The target is the formylmethanofuran dehydrogenase subunit E domain-containing protein.

Target sequence: MHDTITVCENGRPLTFSFEAIMAYHGGGFPGGVVHGLKAMQAAFPLLDDKLLERREISILTAFTGPGGRDALEMVTRGLTENRLAVFRPLGGKDVITDPPGPYLFRFAYRGKTAEAVIKPGHVLEEFIRLGGKKDKSAEETARHEALKAEMAERLLPLAADEIYTARLID

Starting binder sequence: RKLTDMELQLQIGIFAQIAERYKGTPKAKQAMEEIVSYFQQLSPKKKKEARANLRQLAKDVIVTVTGL

Predicted structure:
């Protein structure tokens, strides 16, 4: 399933869909929700053969967007429980930088750390340009909102390994 | 036990968020002191990657910290 992620809580499986995460998020940043979801889909299988205990996952990411943060929080409760932090210089200069920030996520679980980094080509240059522009016209603002939705619609049906390269790093 | 670079970076990120939220206050200074303590435990490679950004953070929250 390209649009779900399953973890467990005290051995009980919990499945989160893109739609459920969007309902929690409330709107505005669907591209970020997809990026958080895809990063977890790409990285979590490297951490254990079994479903991960959701409350044992720690997260460090360069990604600053509220959609990705909400996806990570809904699945792991890491922000609420102080197991999620944002650190923009993570990964250095090798990661694509745009608003809301570089697309790099590190997940630690039971002594292993998996890092998911975006592959090139998934974030449109027009999206980056409009996101960085301070005094957008009404037309540019509407276009930027349309590009947020476009990115989510385009990336959601892709398998996570088409978008993110994940590897163990510790 | 010794903390990994990942565990150290997590603590730095958490205290960086506190320092920015409470900039200009004693709470921000206390958070920056925690950051310096965790930063000093990083491997040399991770220190190099983090140093400039942490120095900028200290300037933005109006504190001077030893070891950055």
């Amino acid at each position: 399933m390209h649009d779900t992620i399953t973890v467990c809580e005290n051995g009980r499986p919990l499945t989160f869909s893109f739609e459920a995460i969007m309902a929690y998020h409330g709107g505005g940043f669907p591209g970020g929700v997809v990026h958080g979801l895809k990063a977890m889909q790409a990285a979590f299988p490297l951490l254990d053969d079994k479903l991960l205990e959701r409350r044992e996952i720690s997260i460090l990411t360069a990604f600053t967007g509220p959609g990705g943060r909400d996806a990570l929080e809904m699945v792991t409760r890491g922000l609420t429980e102080n197991r999620l932090a944002v650190f923009r210089p993570l990964g250095g200069k090798d990661v694509i930088t745009d608003p809301p920030g570089p697309y790099l996520f590190r997940f630690a679980y039971r002594g292993k750390t998996a890092e998911a980094v975006i592959k090139p080509g998934h974030v449109l240059e027009e999206f980056i340009r409009l996101g960085g522009k301070k005094d957008k016209s009404a037309e540019e603002t509407a276009r930027h909102e349309a590009l947020k939705a476009e990115m989510a619609e385009r990336l959601l049906p892709l398998a996570a390994d088409e978008i993110y390269t994940a590897r163990l790093i510790d | 036990r010794k903390l990994t670079d990942m565990e150290l970076q997590l603590q730095i990120g958490i205290f960086a968020q506190i320092a920015e939220r409470y900039k200009g206050t004693p709470k921000a200074k206390q958070a920056m002191e925690e950051i310096v303590s965790y930063f000093q435990q990083l491997s040399p490679k991770k220190k190099k990657e983090a140093r400039a950004n942490l120095r900028q953070l200290a300037k933005d929250v109006i504190v001077t910290v030893t070891g950055l």

Every structure and binding outcome described here comes from prediction, and nothing was measured.

## Candidate 1: Q9I

The starting sequence served as the first working design. Q9I replaced a glutamine on binder helix 1 that only grazed target L60 and L90. The candidate was a poorer predicted binder and was set aside. It could not be placed reliably on the target, so there were no new contacts to explain the result.

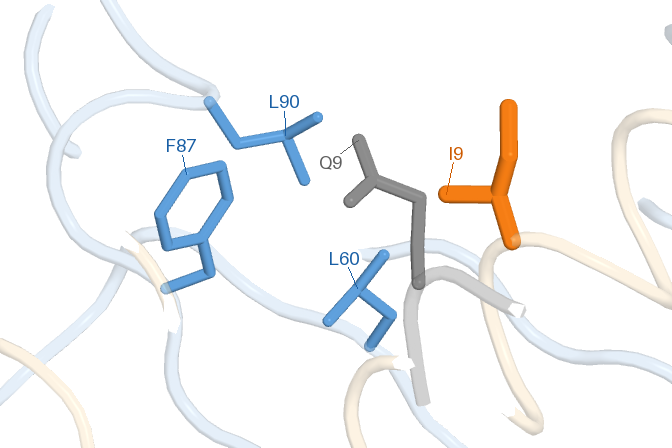
Q9I near target L60, F87 and L90, with the old side chain in gray, the new one in orange and target residues in blue. Dashes in these pictures mark polar contacts in a single prediction; the text follows the consensus of the predictions, so the two can differ.

## Candidate 2: E49I

E49I put a hydrophobic side chain on binder helix 3, in place of a glutamate that had no consistent target partner. The modelled interface deteriorated, and the glutamate stayed. No dependable binding arrangement emerged, leaving the cause unclear.

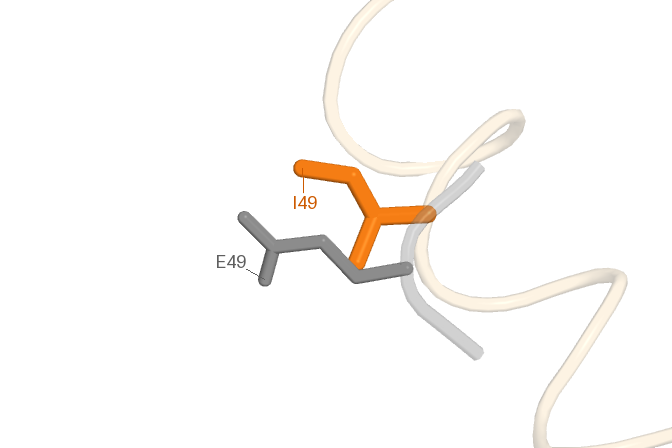
E49I, with no target residue near enough to be drawn.

## Candidate 3: I14K

On binder helix 1, I14K exchanged an isoleucine that brushed target N82, L84 and A85 for a lysine. This was a far better predicted binder and became the working design. The lysine itself only skimmed target A85. Elsewhere, binder K46 gained a salt bridge with target D170, and binder M6 lost its packing against target L60. A flexible, charged side chain may suit this rim of the interface better than a hydrophobic one with little to bury itself against.

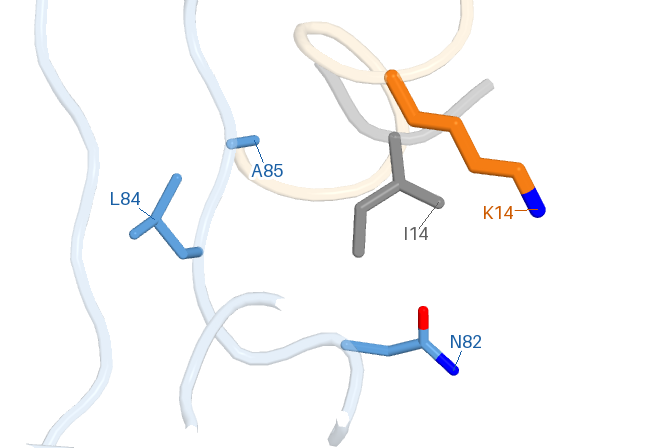
I14K beside target N82, L84 and A85.

## Candidate 4: E49G

E49G removed the helix 3 glutamate side chain, which in the working design now formed a salt bridge with target R106. The result was a poorer predicted binder, and the edit was dropped. Glycine made no lasting contact with the target. Losing the charge pair probably mattered, and glycine also tends to loosen a helix.

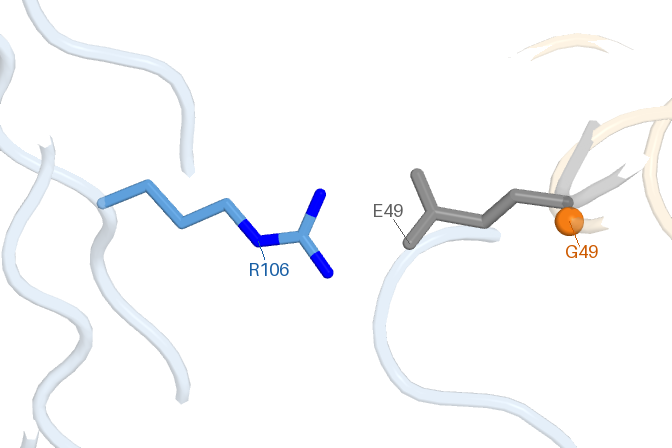
E49G beside target R106.

## Candidate 5: A50F

A50F placed an aromatic ring on binder helix 3, where alanine had made no regular contact with the target. The modelled interface improved greatly, and the edit was carried forward alongside I14K. The phenylalanine packed against target L60, F87 and L90, apparently reaching a hydrophobic patch for which alanine was too short. The gain came even though binder E49 now lay near the like charge of target D170.

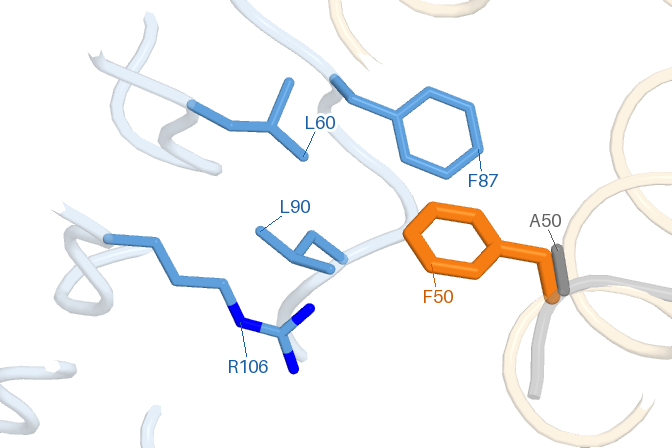
A50F among target L60, F87, L90 and R106.

## Candidate 6: N53F

One turn along helix 3, N53F replaced an asparagine that rested against target F87 and P89 and hydrogen-bonded to the P89 backbone. A better predicted binder resulted, making I14K+A50F+N53F the working design. The ring gave up the hydrogen bond but covered target L90 as well as F87 and P89. Nearby packing rearranged: binder M6 regained target L60, binder Q9 and F50 left it, and F50 also left target L90. Broader nonpolar contact at position 53 likely outweighed these losses.

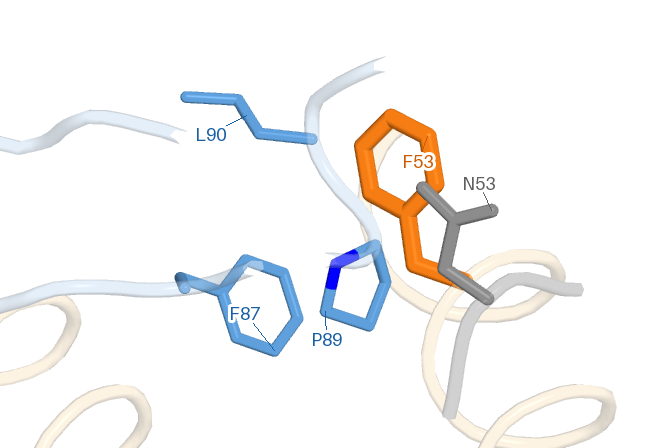
N53F against target F87, P89 and L90.

## Candidate 7: E20G

E20G took away a helix 1 glutamate that was salt-bridged to target R88. The modelled interface deteriorated sharply, so the glutamate was retained. Glycine found no target partner. Binder Q9 picked up target L60, and binder E49 moved clear of target D170, but neither change compensated. The lost salt bridge is the likeliest cause, perhaps together with a less stable helix.

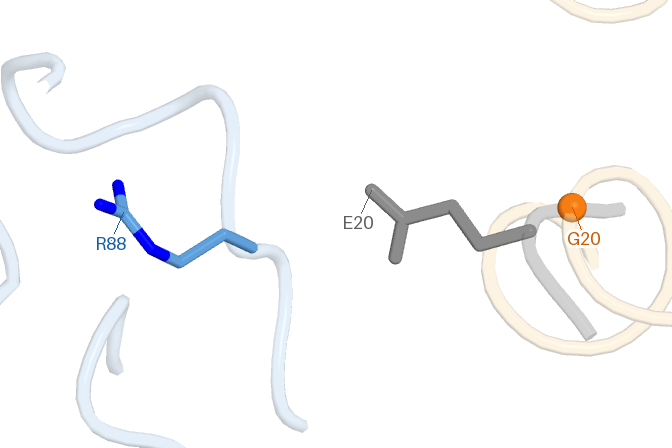
E20G beside target R88.

## Candidate 8: F50M

F50M substituted methionine for the helix 3 ring that lay against target F87. This candidate was a far poorer predicted binder and was not kept. Its position on the target was too uncertain to read contacts from. Methionine is also hydrophobic, so the flat, rigid shape of phenylalanine may be what this site favors.

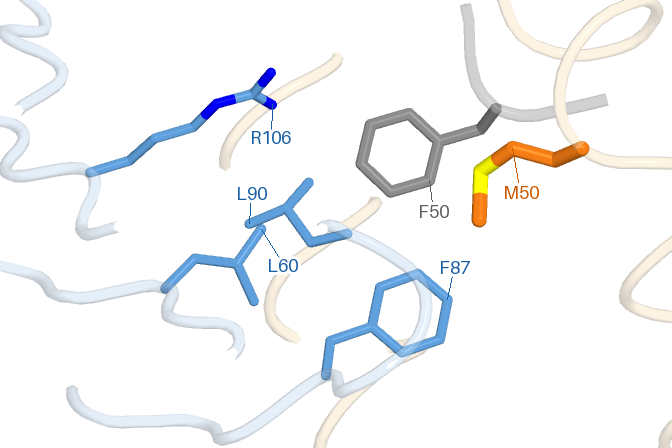
F50M near target L60, F87, L90 and R106.

## Candidate 9: F53Q

F53Q returned an amide to helix 3, where phenylalanine covered target F87, P89 and L90. The modelled interface deteriorated, and the working design stood. Like the original asparagine, glutamine touched target F87 and P89 and hydrogen-bonded to the P89 backbone, but missed L90. Binder F50 took up target L90, while binder M6 lost target L60. Nonpolar coverage again seemed worth more here than the hydrogen bond.

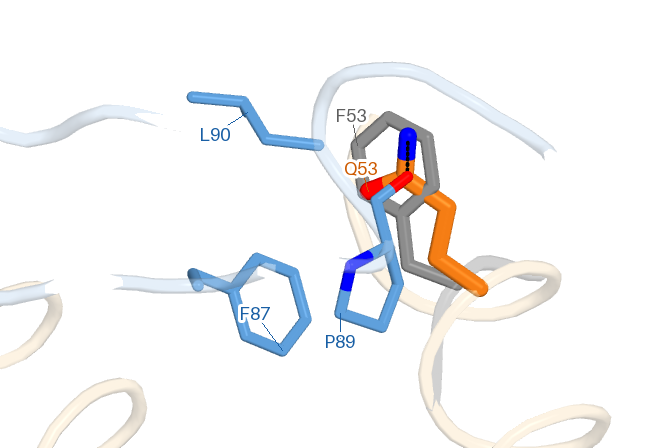
F53Q against target F87, P89 and L90.

## Candidate 10: F50V

With F50V, a short, branched side chain replaced the helix 3 ring contacting target F87. It gave a far poorer predicted binder and was discarded. Valine still reached target F87, but binder A16, Q17 and K46 lost their respective contacts with target F87, V86 and D170. Binder M6 gained target R106, and binder Q9 gained target L60 and F87. The smaller residue probably let the binder settle differently, at a cost well beyond the edited site.

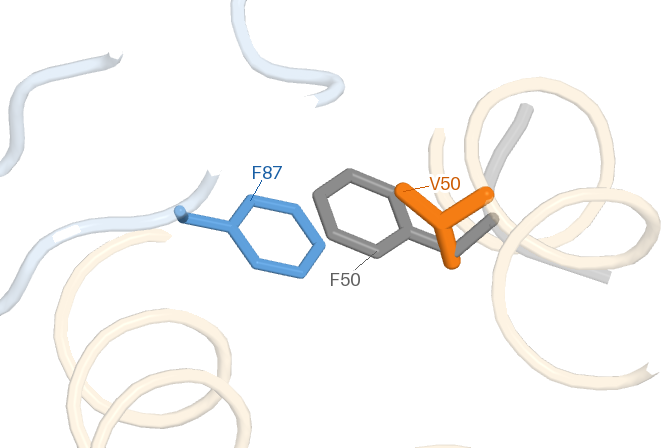
F50V beside target F87, with the old binder superimposed on the new pose.

## Candidate 11: K14V

K14V replaced the helix 1 lysine that lightly touched target A85. The modelled interface deteriorated severely, and lysine was kept. The prediction gave no trustworthy placement for this binder. Valine is branched and hydrophobic like the original isoleucine, which supports the inference that a polar, helix-friendly residue suits this position.

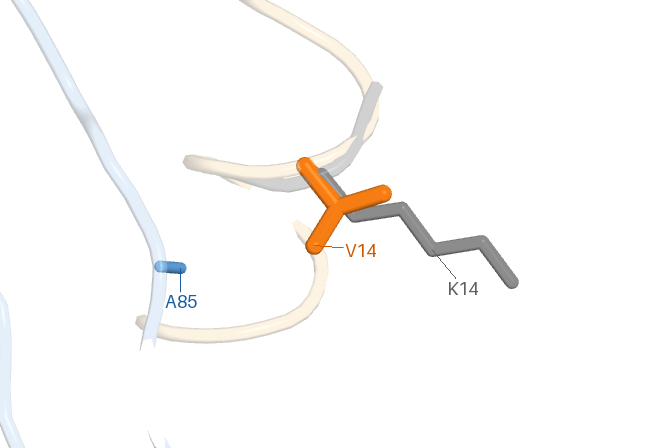
K14V near target A85, with the variant superimposed on the earlier design's pose.

## Candidate 12: L57E

L57E introduced a negative charge on helix 3, at a leucine in marginal contact with target F87. The candidate was a much poorer predicted binder and went no further. With no well-defined complex to inspect, the reason remains tentative. A carboxylate may be costly beside the target's hydrophobic patch, or leucine may help hold the binder's own helices together.

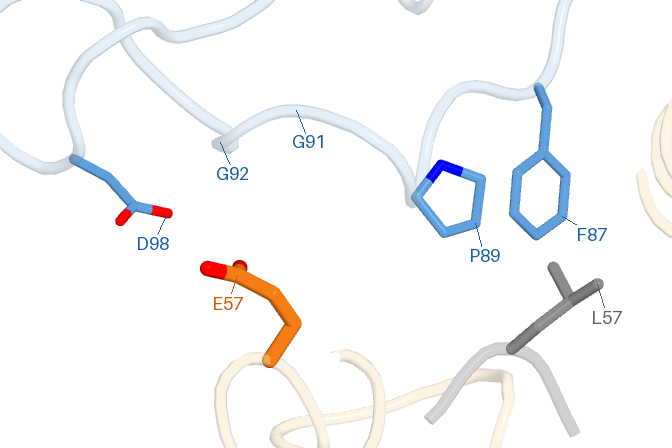
L57E near target F87, P89, G91, G92 and D98, with the variant superimposed on the earlier design's pose.

## Candidate 13: F50Y

F50Y added a hydroxyl to the helix 3 ring resting on target F87. The modelled interface deteriorated greatly, so phenylalanine remained. Tyrosine packed against target F87 and L90 and hydrogen-bonded to target R106, while binder E49 no longer sat close to target D170. However, binder F53 lost target L90 and binder Q17 lost target V86. Accommodating the hydroxyl may have disturbed more packing than its hydrogen bond could repay.

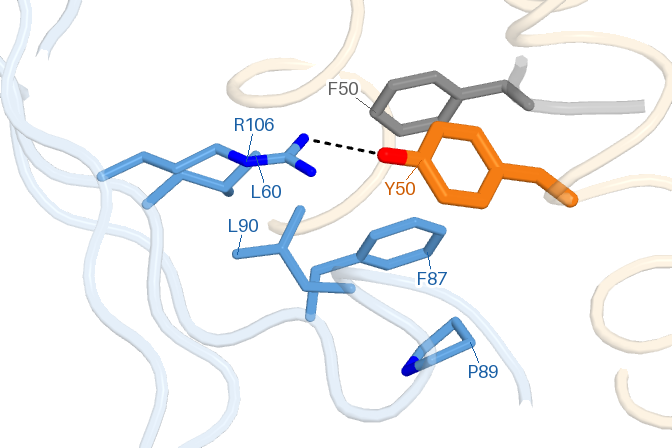
F50Y among target L60, F87, P89, L90 and R106.

## Candidate 14: F53M

F53M put methionine in place of the helix 3 ring spanning target F87, P89 and L90. Predicted binding was essentially unchanged, and the working design kept its phenylalanine. Methionine touched the same target residues. Unlike position 50, this site appeared to need only a sizeable nonpolar side chain, aromatic or not.

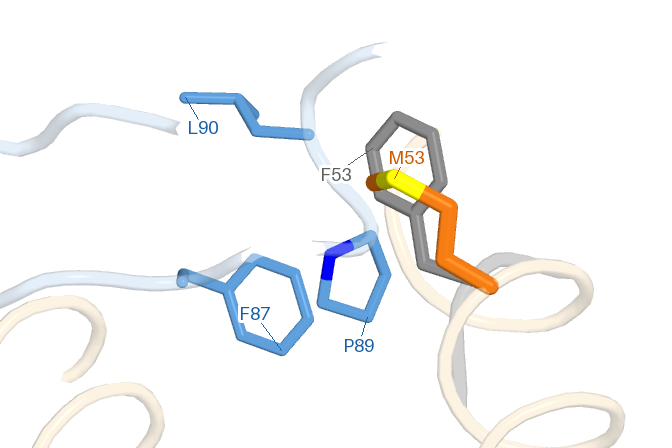
F53M against target F87, P89 and L90.

## Candidate 15: A16F

A16F enlarged a helix 1 alanine that sat against target F87. The outcome was a far poorer predicted binder, and alanine stayed. The ring contacted target F87 and P89, and binder Q9 gained target L60, so the contacts alone do not account for the decline. One possibility is crowding at a spot that a methyl group already filled.

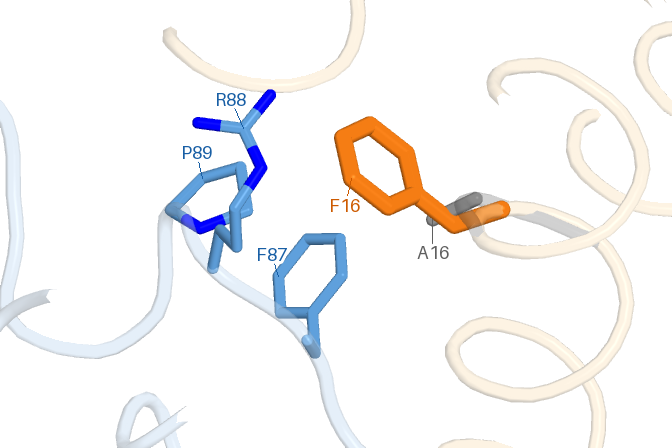
A16F near target F87, R88 and P89.

## Candidate 16: E49K

E49K reversed the charge of the helix 3 glutamate, which paired with target R106 while lying near target D170. The modelled interface deteriorated steeply, and the edit was rejected. Lysine made only glancing contact with target P89 and L90. On helix 1, binder M6 traded target S58 for R106, and binder L10 and A16 lost target R83 and F87, respectively. Binder Q9 gained target F87, and binder K14 hydrogen-bonded to the backbone of target N82. Replacing attraction to target R106 with repulsion plausibly drove this rearrangement.

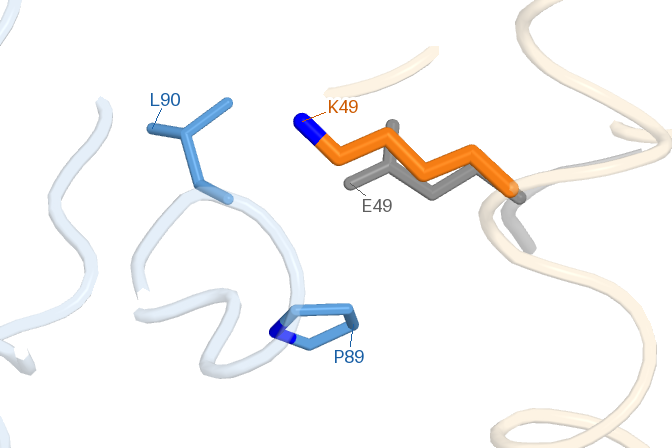
E49K near target P89 and L90, with the old binder superimposed on the new pose.

## Candidate 17: Q9V

Q9V changed the helix 1 glutamine, which at this point just reached target L60 and R106. It produced a much poorer predicted binder and was dropped. As with isoleucine here, no convincing bound arrangement was found. Both substitutes are nonpolar and branch close to the backbone, so glutamine's polarity or its better fit to a helix may matter.

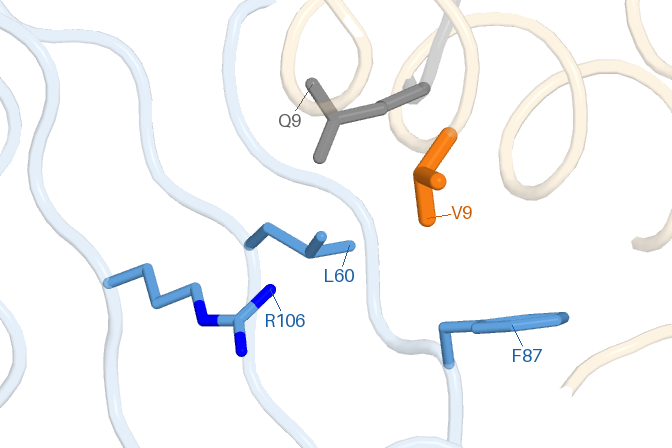
Q9V near target L60, F87 and R106.

## Candidate 18: F50A

F50A restored the original helix 3 alanine, removing the ring that met target F87. The modelled interface deteriorated by a wide margin, leaving the working design as it was. Alanine scarcely reached target F87 and P89. As with valine, binder A16, Q17 and K46 parted from target F87, V86 and D170, and binder Q9 gained target L60 and F87. Binder F53 also picked up target R88, but that ring evidently could not stand in for the one at position 50.

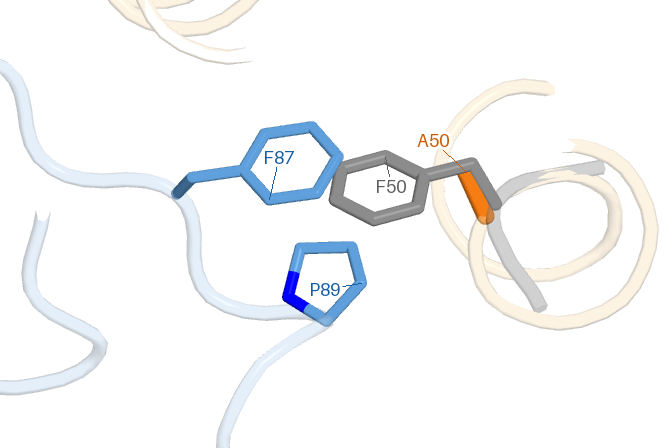
F50A near target F87 and P89, with the old binder superimposed on the new pose.

## Candidate 19: L10F

L10F added bulk at a helix 1 leucine nestled against target R83, L84 and A85. This was a far poorer predicted binder, and leucine was retained. The ring kept those contacts and added target I59, but the binder shifted on the target. Binder M6 moved from target S58 and A108 to R106 and T113, binder F50 gained target P89, and binder A16 lost target F87. The larger side chain seemingly fitted only by displacing the rest of the interface.

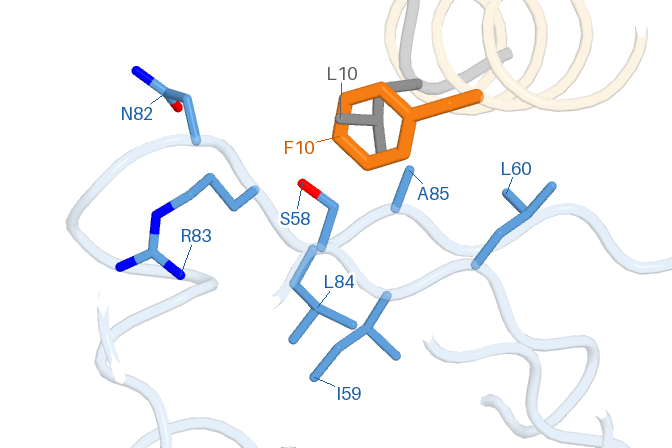
L10F among target S58, I59, L60, N82, R83, L84 and A85.

## The resulting design and the target's preferences

The best design overall was candidate 6, I14K+A50F+N53F. It was a far better predicted binder than the start, and its interface was modelled with confidence.

Final binder sequence: RKLTDMELQLQIGKFAQIAERYKGTPKAKQAMEEIVSYFQQLSPKKKKEFRAFLRQLAKDVIVTVTGL

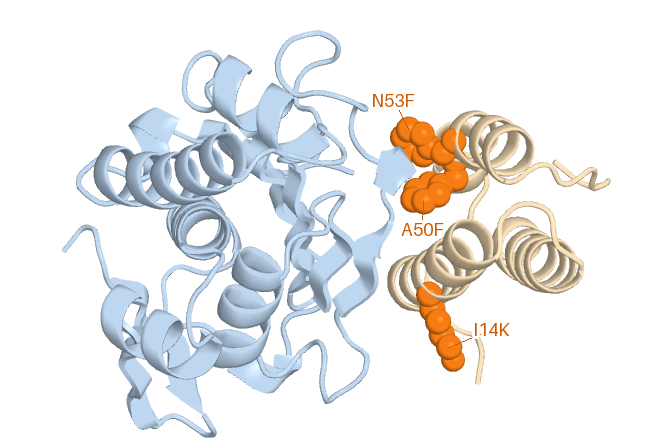
The whole final complex, with the target in pale blue, the binder in pale orange and the side chains from I14K+A50F+N53F as orange spheres.

The predictions favor a binder that surrounds target F87 with nonpolar side chains, here I12 and A16 from helix 1 and F50, F53 and L54 from helix 3. Binder position 50 calls for phenylalanine, since alanine, valine, methionine and tyrosine all fell far short. Position 53 accepts phenylalanine or methionine over target F87, P89 and L90, in preference to an amide. Along helix 1, binder M6 meets target S58, L60 and A108, binder L10 meets target R83 to A85, and binder Q17 meets target V86.

Around this core, the models favor complementary charges, with binder E20 opposite target R88, binder E49 opposite target R106 and binder K46 opposite target D170. They also prefer lysine at binder position 14 and glutamine at position 9 to isoleucine or valine, although both sites make little contact. They argue against extra bulk at binder positions 10 and 16, a negative charge at 57, and loss of the glutamate at 20 or 49. An added contact or hydrogen bond is best judged by what happens to the whole predicted interface.